Target, a DUF7344 domain-containing protein from Natronorubrum: MAHDKSDGSSTDGGCELLSSVDGGTETYRRLGLLLDVLSNCHRRFALYYLLEHEVATVEELTQYLLREYQERPSLEHGGGDFDAVHTALVHGTLPKLAGAGIVEYDTRSQMVRYRRCYTELPPLLAACATLEGVSVSVD

Starting design, a 69-residue minibinder: GDYFEDYYLYYEGDDFYIYAADGRRISRSRLYMIFGESLARRFARAARTNPSRRRLFLALLPAALRILA

Computed backbone of the complex, before any changes:
Amino acid sequence: MAHDKSDGSSTDGGCELLSSVDGGTETYRRLGLLLDVLSNCHRRFALYYLLEHEVATVEELTQYLLREYQERPSLEHGGGDFDAVHTALVHGTLPKLAGAGIVEYDTRSQMVRYRRCYTELPPLLAACATLEGVSVSVD
Amino acid sequence: GDYFEDYYLYYEGDDFYIYAADGRRISRSRLYMIFGESLARRFARAARTNPSRRRLFLALLPAALRILA
Repeated sequence: MAHDKSDGSSTDGGCELLSSVDGGTETYRRLGLLLDVLSNCHRRFALYYLLEHEVATVEELTQYLLREYQERPSLEHGGGDFDAVHTALVHGTLPKLAGAGIVEYDTRSQMVRYRRCYTELPPLLAACATLEGVSVSVD
Repeated sequence: GDYFEDYYLYYEGDDFYIYAADGRRISRSRLYMIFGESLARRFARAARTNPSRRRLFLALLPAALRILA
């Protein structure tokens, strides 16, 4: 007797699919995922930009991060010059956000698109923004 | 306007405790339910020696609690 379990493929990692899962357990799972995402400085700052602009190139994100970090010398971001931040975005930051379903990341075009898949993300990000002195529209 | 309650992180050996500004303690079982045990421990360890990570942990926790309320 074969036990065949074929989980459905998500053709679209869209927010609507994730947010349609109901229940208190799922809320805790989403929070845990988001709290892990927000533990990294590059991920937080990329999301600050994408929440407002929705679409960006990797170059635009790199320039934004560099500018914001220069304005915040006490911030421990682990970044460096343009090449170091750009490399971190391409190989670490953006793949992580894409794997979480928060962005779409097209490595060929280097375009990034924010996906509104977690209603919990904006208020969590707003708390981070307040802490870090980033101007964002909250509530 | 926006308002964030202050929370305080206290260490005793390898254990950690979080208190709200009014002195109430956030139970460890609730922290583990919100963050997961592994993530909560990682945040607490980083916060012990890194003021920026401590501030981040203590900013995210009340925001998560408000979402759950």

The site is largely helical. Target Tyr28, Leu31, Leu35, Leu38, Pro123, Leu124, Cys128 and Leu131 form a mostly nonpolar surface, accompanied by Asp36, Ser39, Arg44 and Glu120, and the binder meets it with three helices. All structures and effects described here are predicted, and none rests on a binding measurement. Each design is built on and compared with the baseline, the best design up to that point. Residues belong to the binder unless marked as the target's.

The first design is Phe4Glu+Phe35Leu+Ser52Ala+Leu60Phe. Phe4 and Ser52 only graze the target, Phe35 rests on target Leu35, and Leu60 sits among target Leu35, Leu38, Leu124 and Cys128. The predicted outcome is a large loss of affinity, and no reliable complex emerges. A ring may crowd the space around position 60, while leucine may underfill position 35.

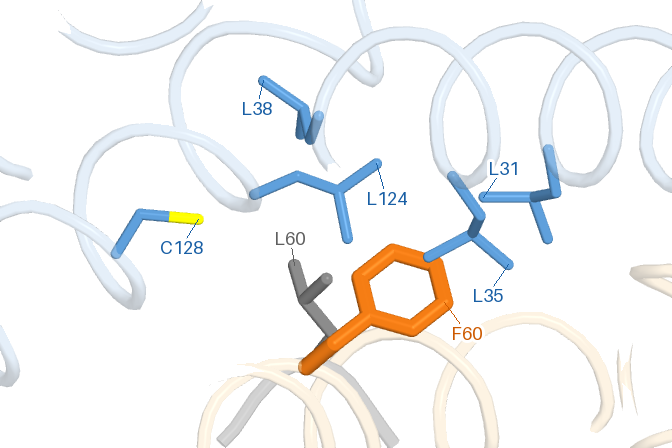
Leu60Phe overlaid on the earlier pose near target Leu35, Leu38, Leu124 and Cys128, with the old side chain gray, the new one orange and target residues blue. Dashes in these pictures mark polar contacts in a single prediction; the text counts only contacts that most of the models share.

In Phe4Tyr+Tyr10Glu+Met33Ala, Phe4 starts out brushing target Thr130, Tyr10 has no lasting contact, and Met33 lies against target Tyr28. The result is a better predicted binder, which becomes the baseline. Ala33 still reaches target Tyr28, while Tyr4 and Glu10 make no stable contact. A long side chain appears unnecessary at position 33, but the contacts do not explain the gain.

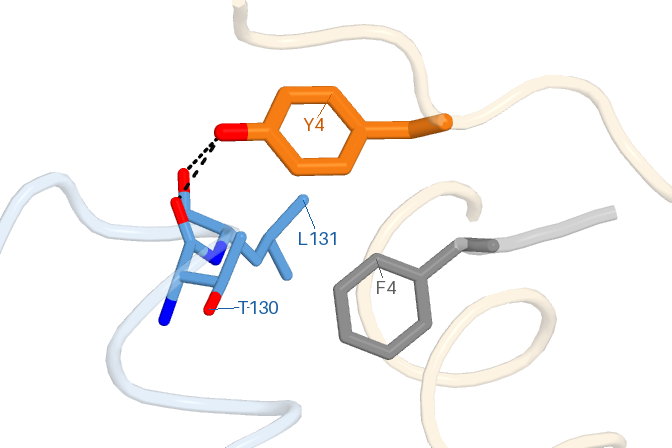
Phe4Tyr near target Thr130 and Leu131, with the old binder superimposed on the new pose.

Arg25Pro+Tyr32Asp+Thr49Arg changes three residues with no persistent target contact. The variant behaves as a severely compromised binder in the model. The new residues also stay off the target, but Arg53 loses its hydrogen bond to the backbone of target Ser39 and Ile67 leaves target Pro123. Leu56 and Ala59 gain contacts with target Cys128 and Leu131, respectively. The cause is presumably indirect, perhaps proline constraining the binder's loop.

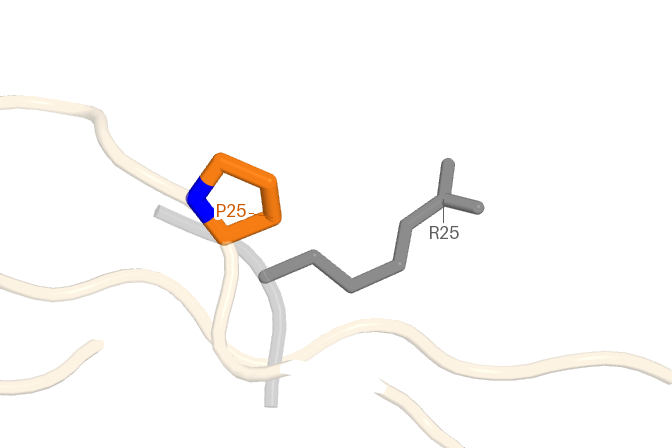
Arg25Pro, with no target residue near enough to draw.

Of the positions in Leu31Val+Tyr32Asp+Arg53Glu+Arg66Glu, only Arg53 engages the target, through the hydrogen bond to its Ser39 backbone. When these substitutions enter the binder, predicted affinity rises, and all four join the baseline. None of the new residues holds a target contact, so that bond is dispensable here, and Asp32 is evidently tolerated. Reducing the binder's positive charge may help, although the contacts offer no explanation.

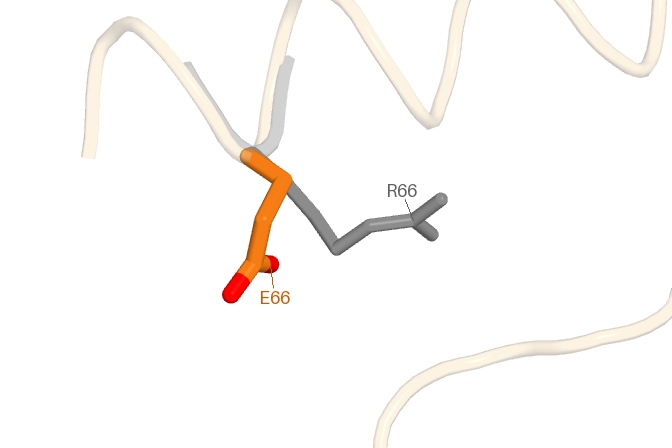
Arg66Glu, which lies too far from the target for any of its residues to appear.

Arg30Gln+Ile34Glu+Phe43Tyr+Asn50Val acts on a baseline in which Arg30 hydrogen-bonds to target Tyr28 and Ile34 presses against the same residue. Phe43 covers target Ser39, and Asn50 skims target Glu76. Carrying these changes, the binder is expected to be much weaker, and its placement is uncertain. Both grips on target Tyr28 are altered, and a charge at position 34 probably suits the aromatic ring poorly.

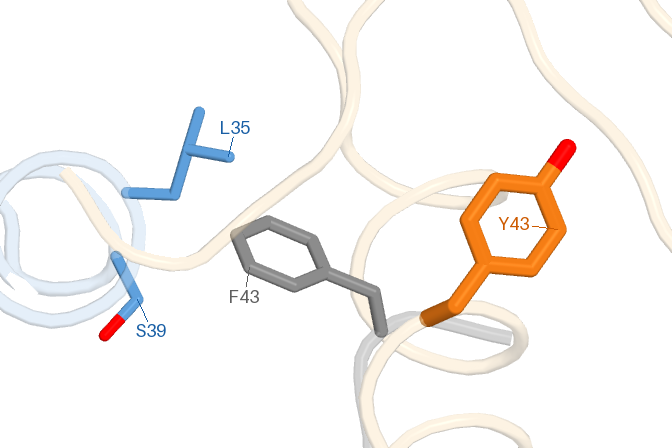
Phe43Tyr mapped onto the earlier pose beside target Leu35 and Ser39.

Arg30Glu+Phe35Tyr+Leu56Glu+Ile67Ser alters the contacts of Arg30 with target Tyr28 and Phe35 with target Leu35. It also removes Leu56 from target Arg44 and Leu131, and Ile67 from target Leu31, Glu120, Pro123 and Leu124. The computed outcome is a steep loss of affinity, with no dependable binding mode. Three hydrophobic contact residues become more polar together, which likely makes them costlier to bury.

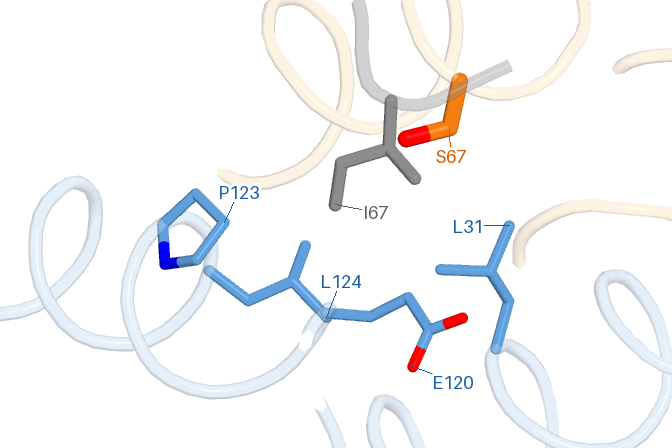
Ile67Ser placed on the earlier pose among target Leu31, Glu120, Pro123 and Leu124.

Leu39Ile+Phe43Ala+Ala59Ile involves Leu39, which lies across target Leu35 and Asp36, Phe43 over target Ser39, and Ala59 at the fringe of target Ala127 and Leu131. The prediction is a far worse binder that finds no settled position. Losing the ring at position 43 may leave a gap, and the branched isoleucines may fit their helical positions poorly.

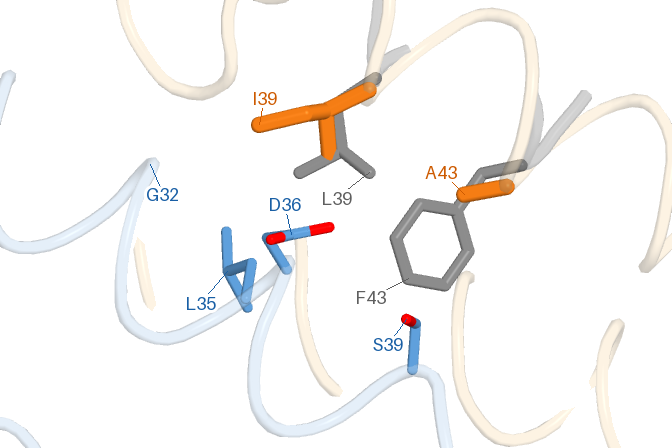
Leu39Ile and Phe43Ala with target Gly32, Leu35, Asp36 and Ser39.

Arg30Glu+Ala33Glu+Leu39Asp+Arg42Gln replaces Arg30 and the now lightly touching Ala33 at target Tyr28, along with Leu39 and Arg42. Both of the latter meet target Asp36, Arg42 through a salt bridge. This variant is modelled as a badly compromised binder without a credible complex. Glutamine cannot keep the charge pair, and Asp39 would put a repelling charge beside target Asp36.

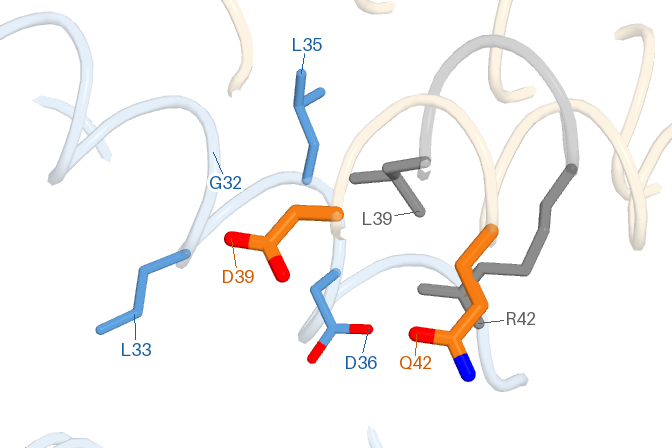
Leu39Asp and Arg42Gln with target Gly32, Leu33, Leu35 and Asp36.

Asp32Tyr+Phe43Leu+Glu53Arg restores two starting residues at positions currently off the target and shrinks the side chain covering target Ser39. With these substitutions, predicted affinity falls. Leu43 only grazes target Ser39, while Arg53 regains its hydrogen bond there and Leu56 also reaches it. Tyr32 makes no contact, Leu60 loses target Leu124, and Ala64 loses target Leu31. The recovered bond apparently fails to offset looser hydrophobic packing.

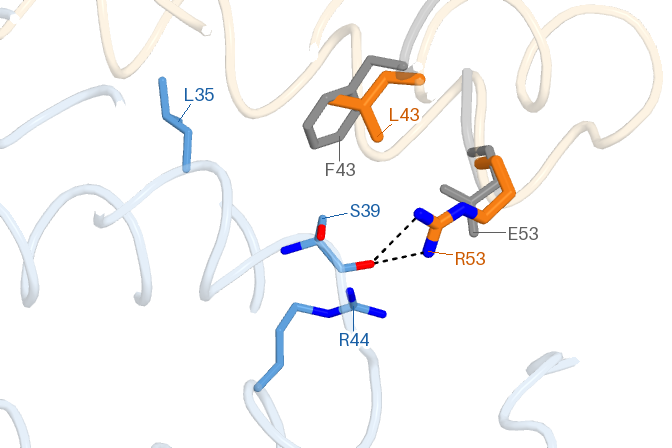
Phe43Leu and Glu53Arg near target Leu35, Ser39 and Arg44.

Ala33Pro+Phe35Tyr+Leu56Phe+Leu68Ile changes Ala33 beside target Tyr28, Phe35 on target Leu35, Leu56 on target Arg44 and Leu131, and Leu68 on target Tyr28 and Leu31. So modified, the binder is predicted to be far weaker than the baseline. It shifts on the target, with Tyr35 hydrogen-bonding to target Thr25 and Phe56 extending to target Cys128 and Glu132. Pro33, Ile34 and Ile68 lose target Tyr28, and Phe43 loses target Ser39. Proline may distort the first helix, and the new contacts seem not to compensate.

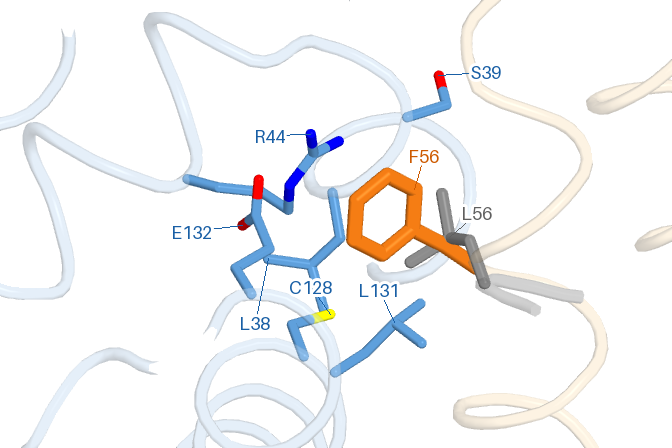
Leu56Phe among target Leu38, Ser39, Arg44, Cys128, Leu131 and Glu132.

Ile34Leu+Arg42Thr+Phe43Lys+Ala63Leu affects Ile34 on target Tyr28, the Arg42 salt bridge to target Asp36, and Phe43 on target Ser39. Ala63 makes only glancing contact with target Pro123, Leu124 and Ala127. The predicted outcome is a major loss of affinity, and the complex is poorly defined. Removing both the salt bridge and the neighboring ring is a plausible cause, and Leu63 may add crowding.

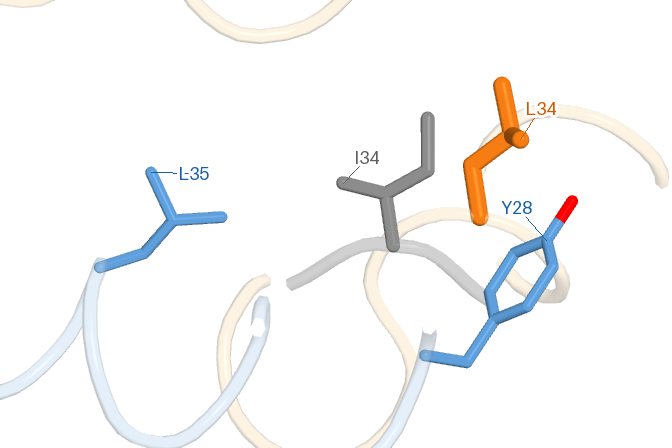
Ile34Leu superimposed on the earlier pose with target Tyr28 and Leu35.

Ala33Pro+Arg55Tyr+Ala63Gly replaces two alanines at the margins of the interface and Arg55, which leans on target Leu131. The model gives a much worse binder with no trustworthy placement. Proline and glycine both tend to destabilize helices, so the damage may lie in the binder's fold as much as in its contacts.

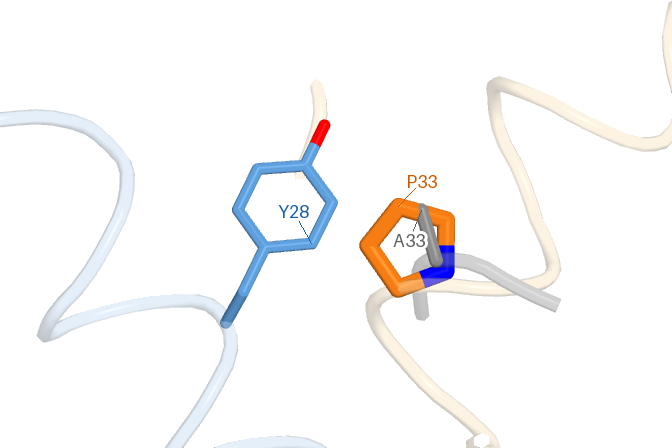
Ala33Pro overlaid on the earlier pose next to target Tyr28.

Ala33Met+Arg55Ile+Leu56Asp+Ile67Lys returns methionine to the edge of target Tyr28. It also replaces Arg55 and Leu56 on target Leu131, and Ile67 between target Leu31 and Leu124. The variant behaves as a greatly weakened binder in the prediction, which yields no clear complex. Although target Arg44 and Glu120 offer opposite charges, Asp56 and Lys67 would also face leucines, where burying a charge is probably costly.

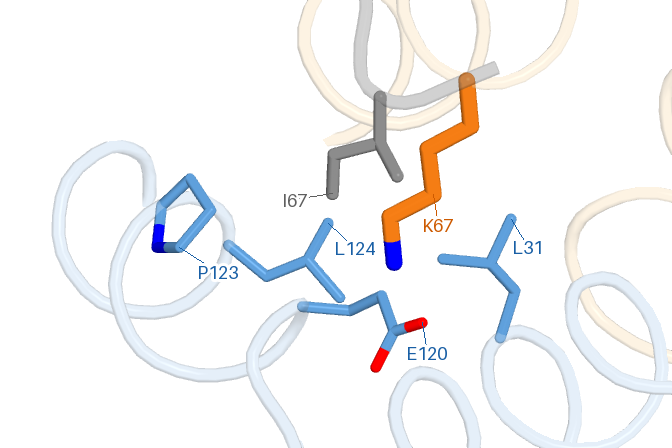
Ile67Lys mapped onto the earlier pose with target Leu31, Glu120, Pro123 and Leu124.

Ala33Leu+Phe35Ile+Leu60Trp+Ala64Tyr changes Ala33 near target Tyr28, Phe35 on target Leu35, Leu60 in its nonpolar pocket, and Ala64 against target Leu31. When these go into the binder, computed affinity drops sharply and no convincing binding mode remains. Large rings at positions 60 and 64, one helical turn apart, likely hold the third helix away from the target.

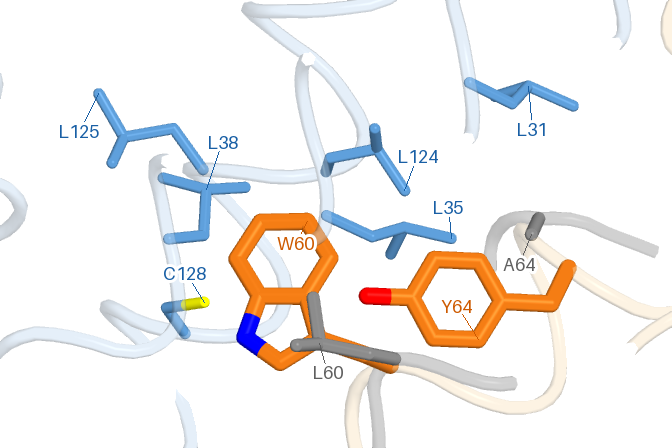
Leu60Trp and Ala64Tyr on the earlier pose, with target Leu31, Leu35, Leu38, Leu124, Leu125 and Cys128.

Ile34Lys+Phe35Val+Leu56Met substitutes the residues resting on target Tyr28, target Leu35, and target Arg44 and Leu131, respectively. Carrying them, the binder is expected to be much weaker than the baseline. It moves, leaving Lys34 without a stable contact, Val35 just brushing target Tyr28, and Leu39 off target Leu35. Met56 adds target Cys128 and Glu132, and Glu53 forms a salt bridge with target Arg44. These gains apparently cannot replace the packing lost around target Tyr28 and Leu35.

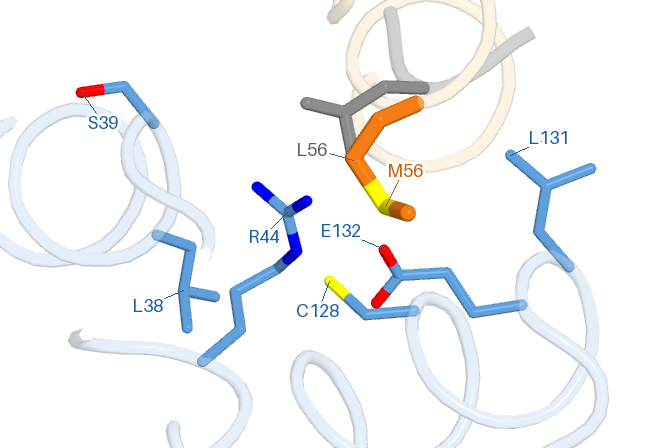
Leu56Met with target Leu38, Ser39, Arg44, Cys128, Leu131 and Glu132.

Phe35Leu+Leu39Glu+Asn50Leu+Leu60Tyr changes three residues that converge on target Leu35, plus Asn50 at the edge of target Glu76. The predicted outcome is a large loss of affinity, with the binder's position unresolved. Glu39 would approach the like-charged target Asp36, and Tyr60 probably overfills a space suited to leucine.

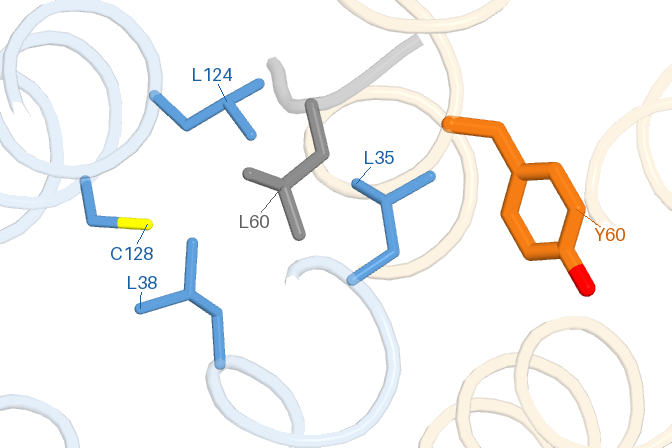
Leu60Tyr overlaid on the earlier pose among target Leu35, Leu38, Leu124 and Cys128.

The best design overall carries Phe4Tyr+Tyr10Glu+Leu31Val+Tyr32Asp+Met33Ala+Arg53Glu+Arg66Glu. It is predicted to bind far better than the starting design, with a confidently modelled interface.

Final sequence: GDYYEDYYLEYEGDDFYIYAADGRRISRSRVDAIFGESLARRFARAARTNPSERRLFLALLPAALEILA

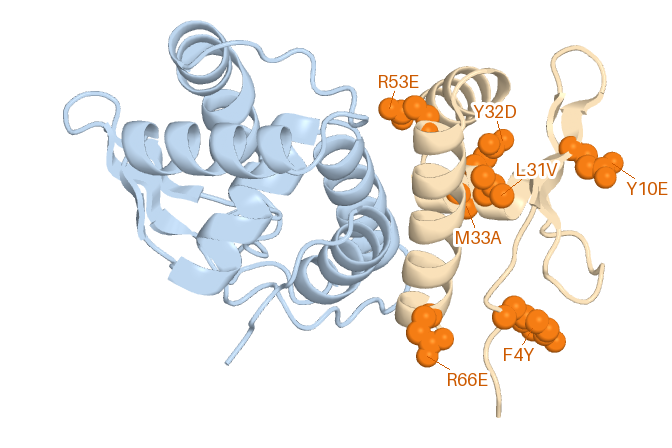
The final complex, with the target pale blue, the binder pale orange and side chains that differ from the start as orange spheres.

The predictions favor keeping the hydrophobic interface intact, although substitutions always came in groups and every single-position preference is therefore an inference. Phe35, Leu39 and Leu60 surround target Leu35, with an unmodified phenyl ring preferred at position 35 and leucine at the other two. Along the third helix, Leu56, a small Ala64, Ile67 and Leu68 supply nonpolar side chains for the stretch from target Leu131 to target Leu31 and Tyr28, with Arg55 also resting on target Leu131. Target Tyr28 favors Ile34 and a hydrogen bond from Arg30, target Asp36 a positive partner in Arg42, and target Ser39 the cover of Phe43.

The models disfavor aromatic rings at position 60, polar or charged replacements for the hydrophobic contact residues, acids facing target Asp36, and proline or glycine within the helices. The predicted gains come from peripheral changes that make the binder more acidic and leave its central contact residues in place.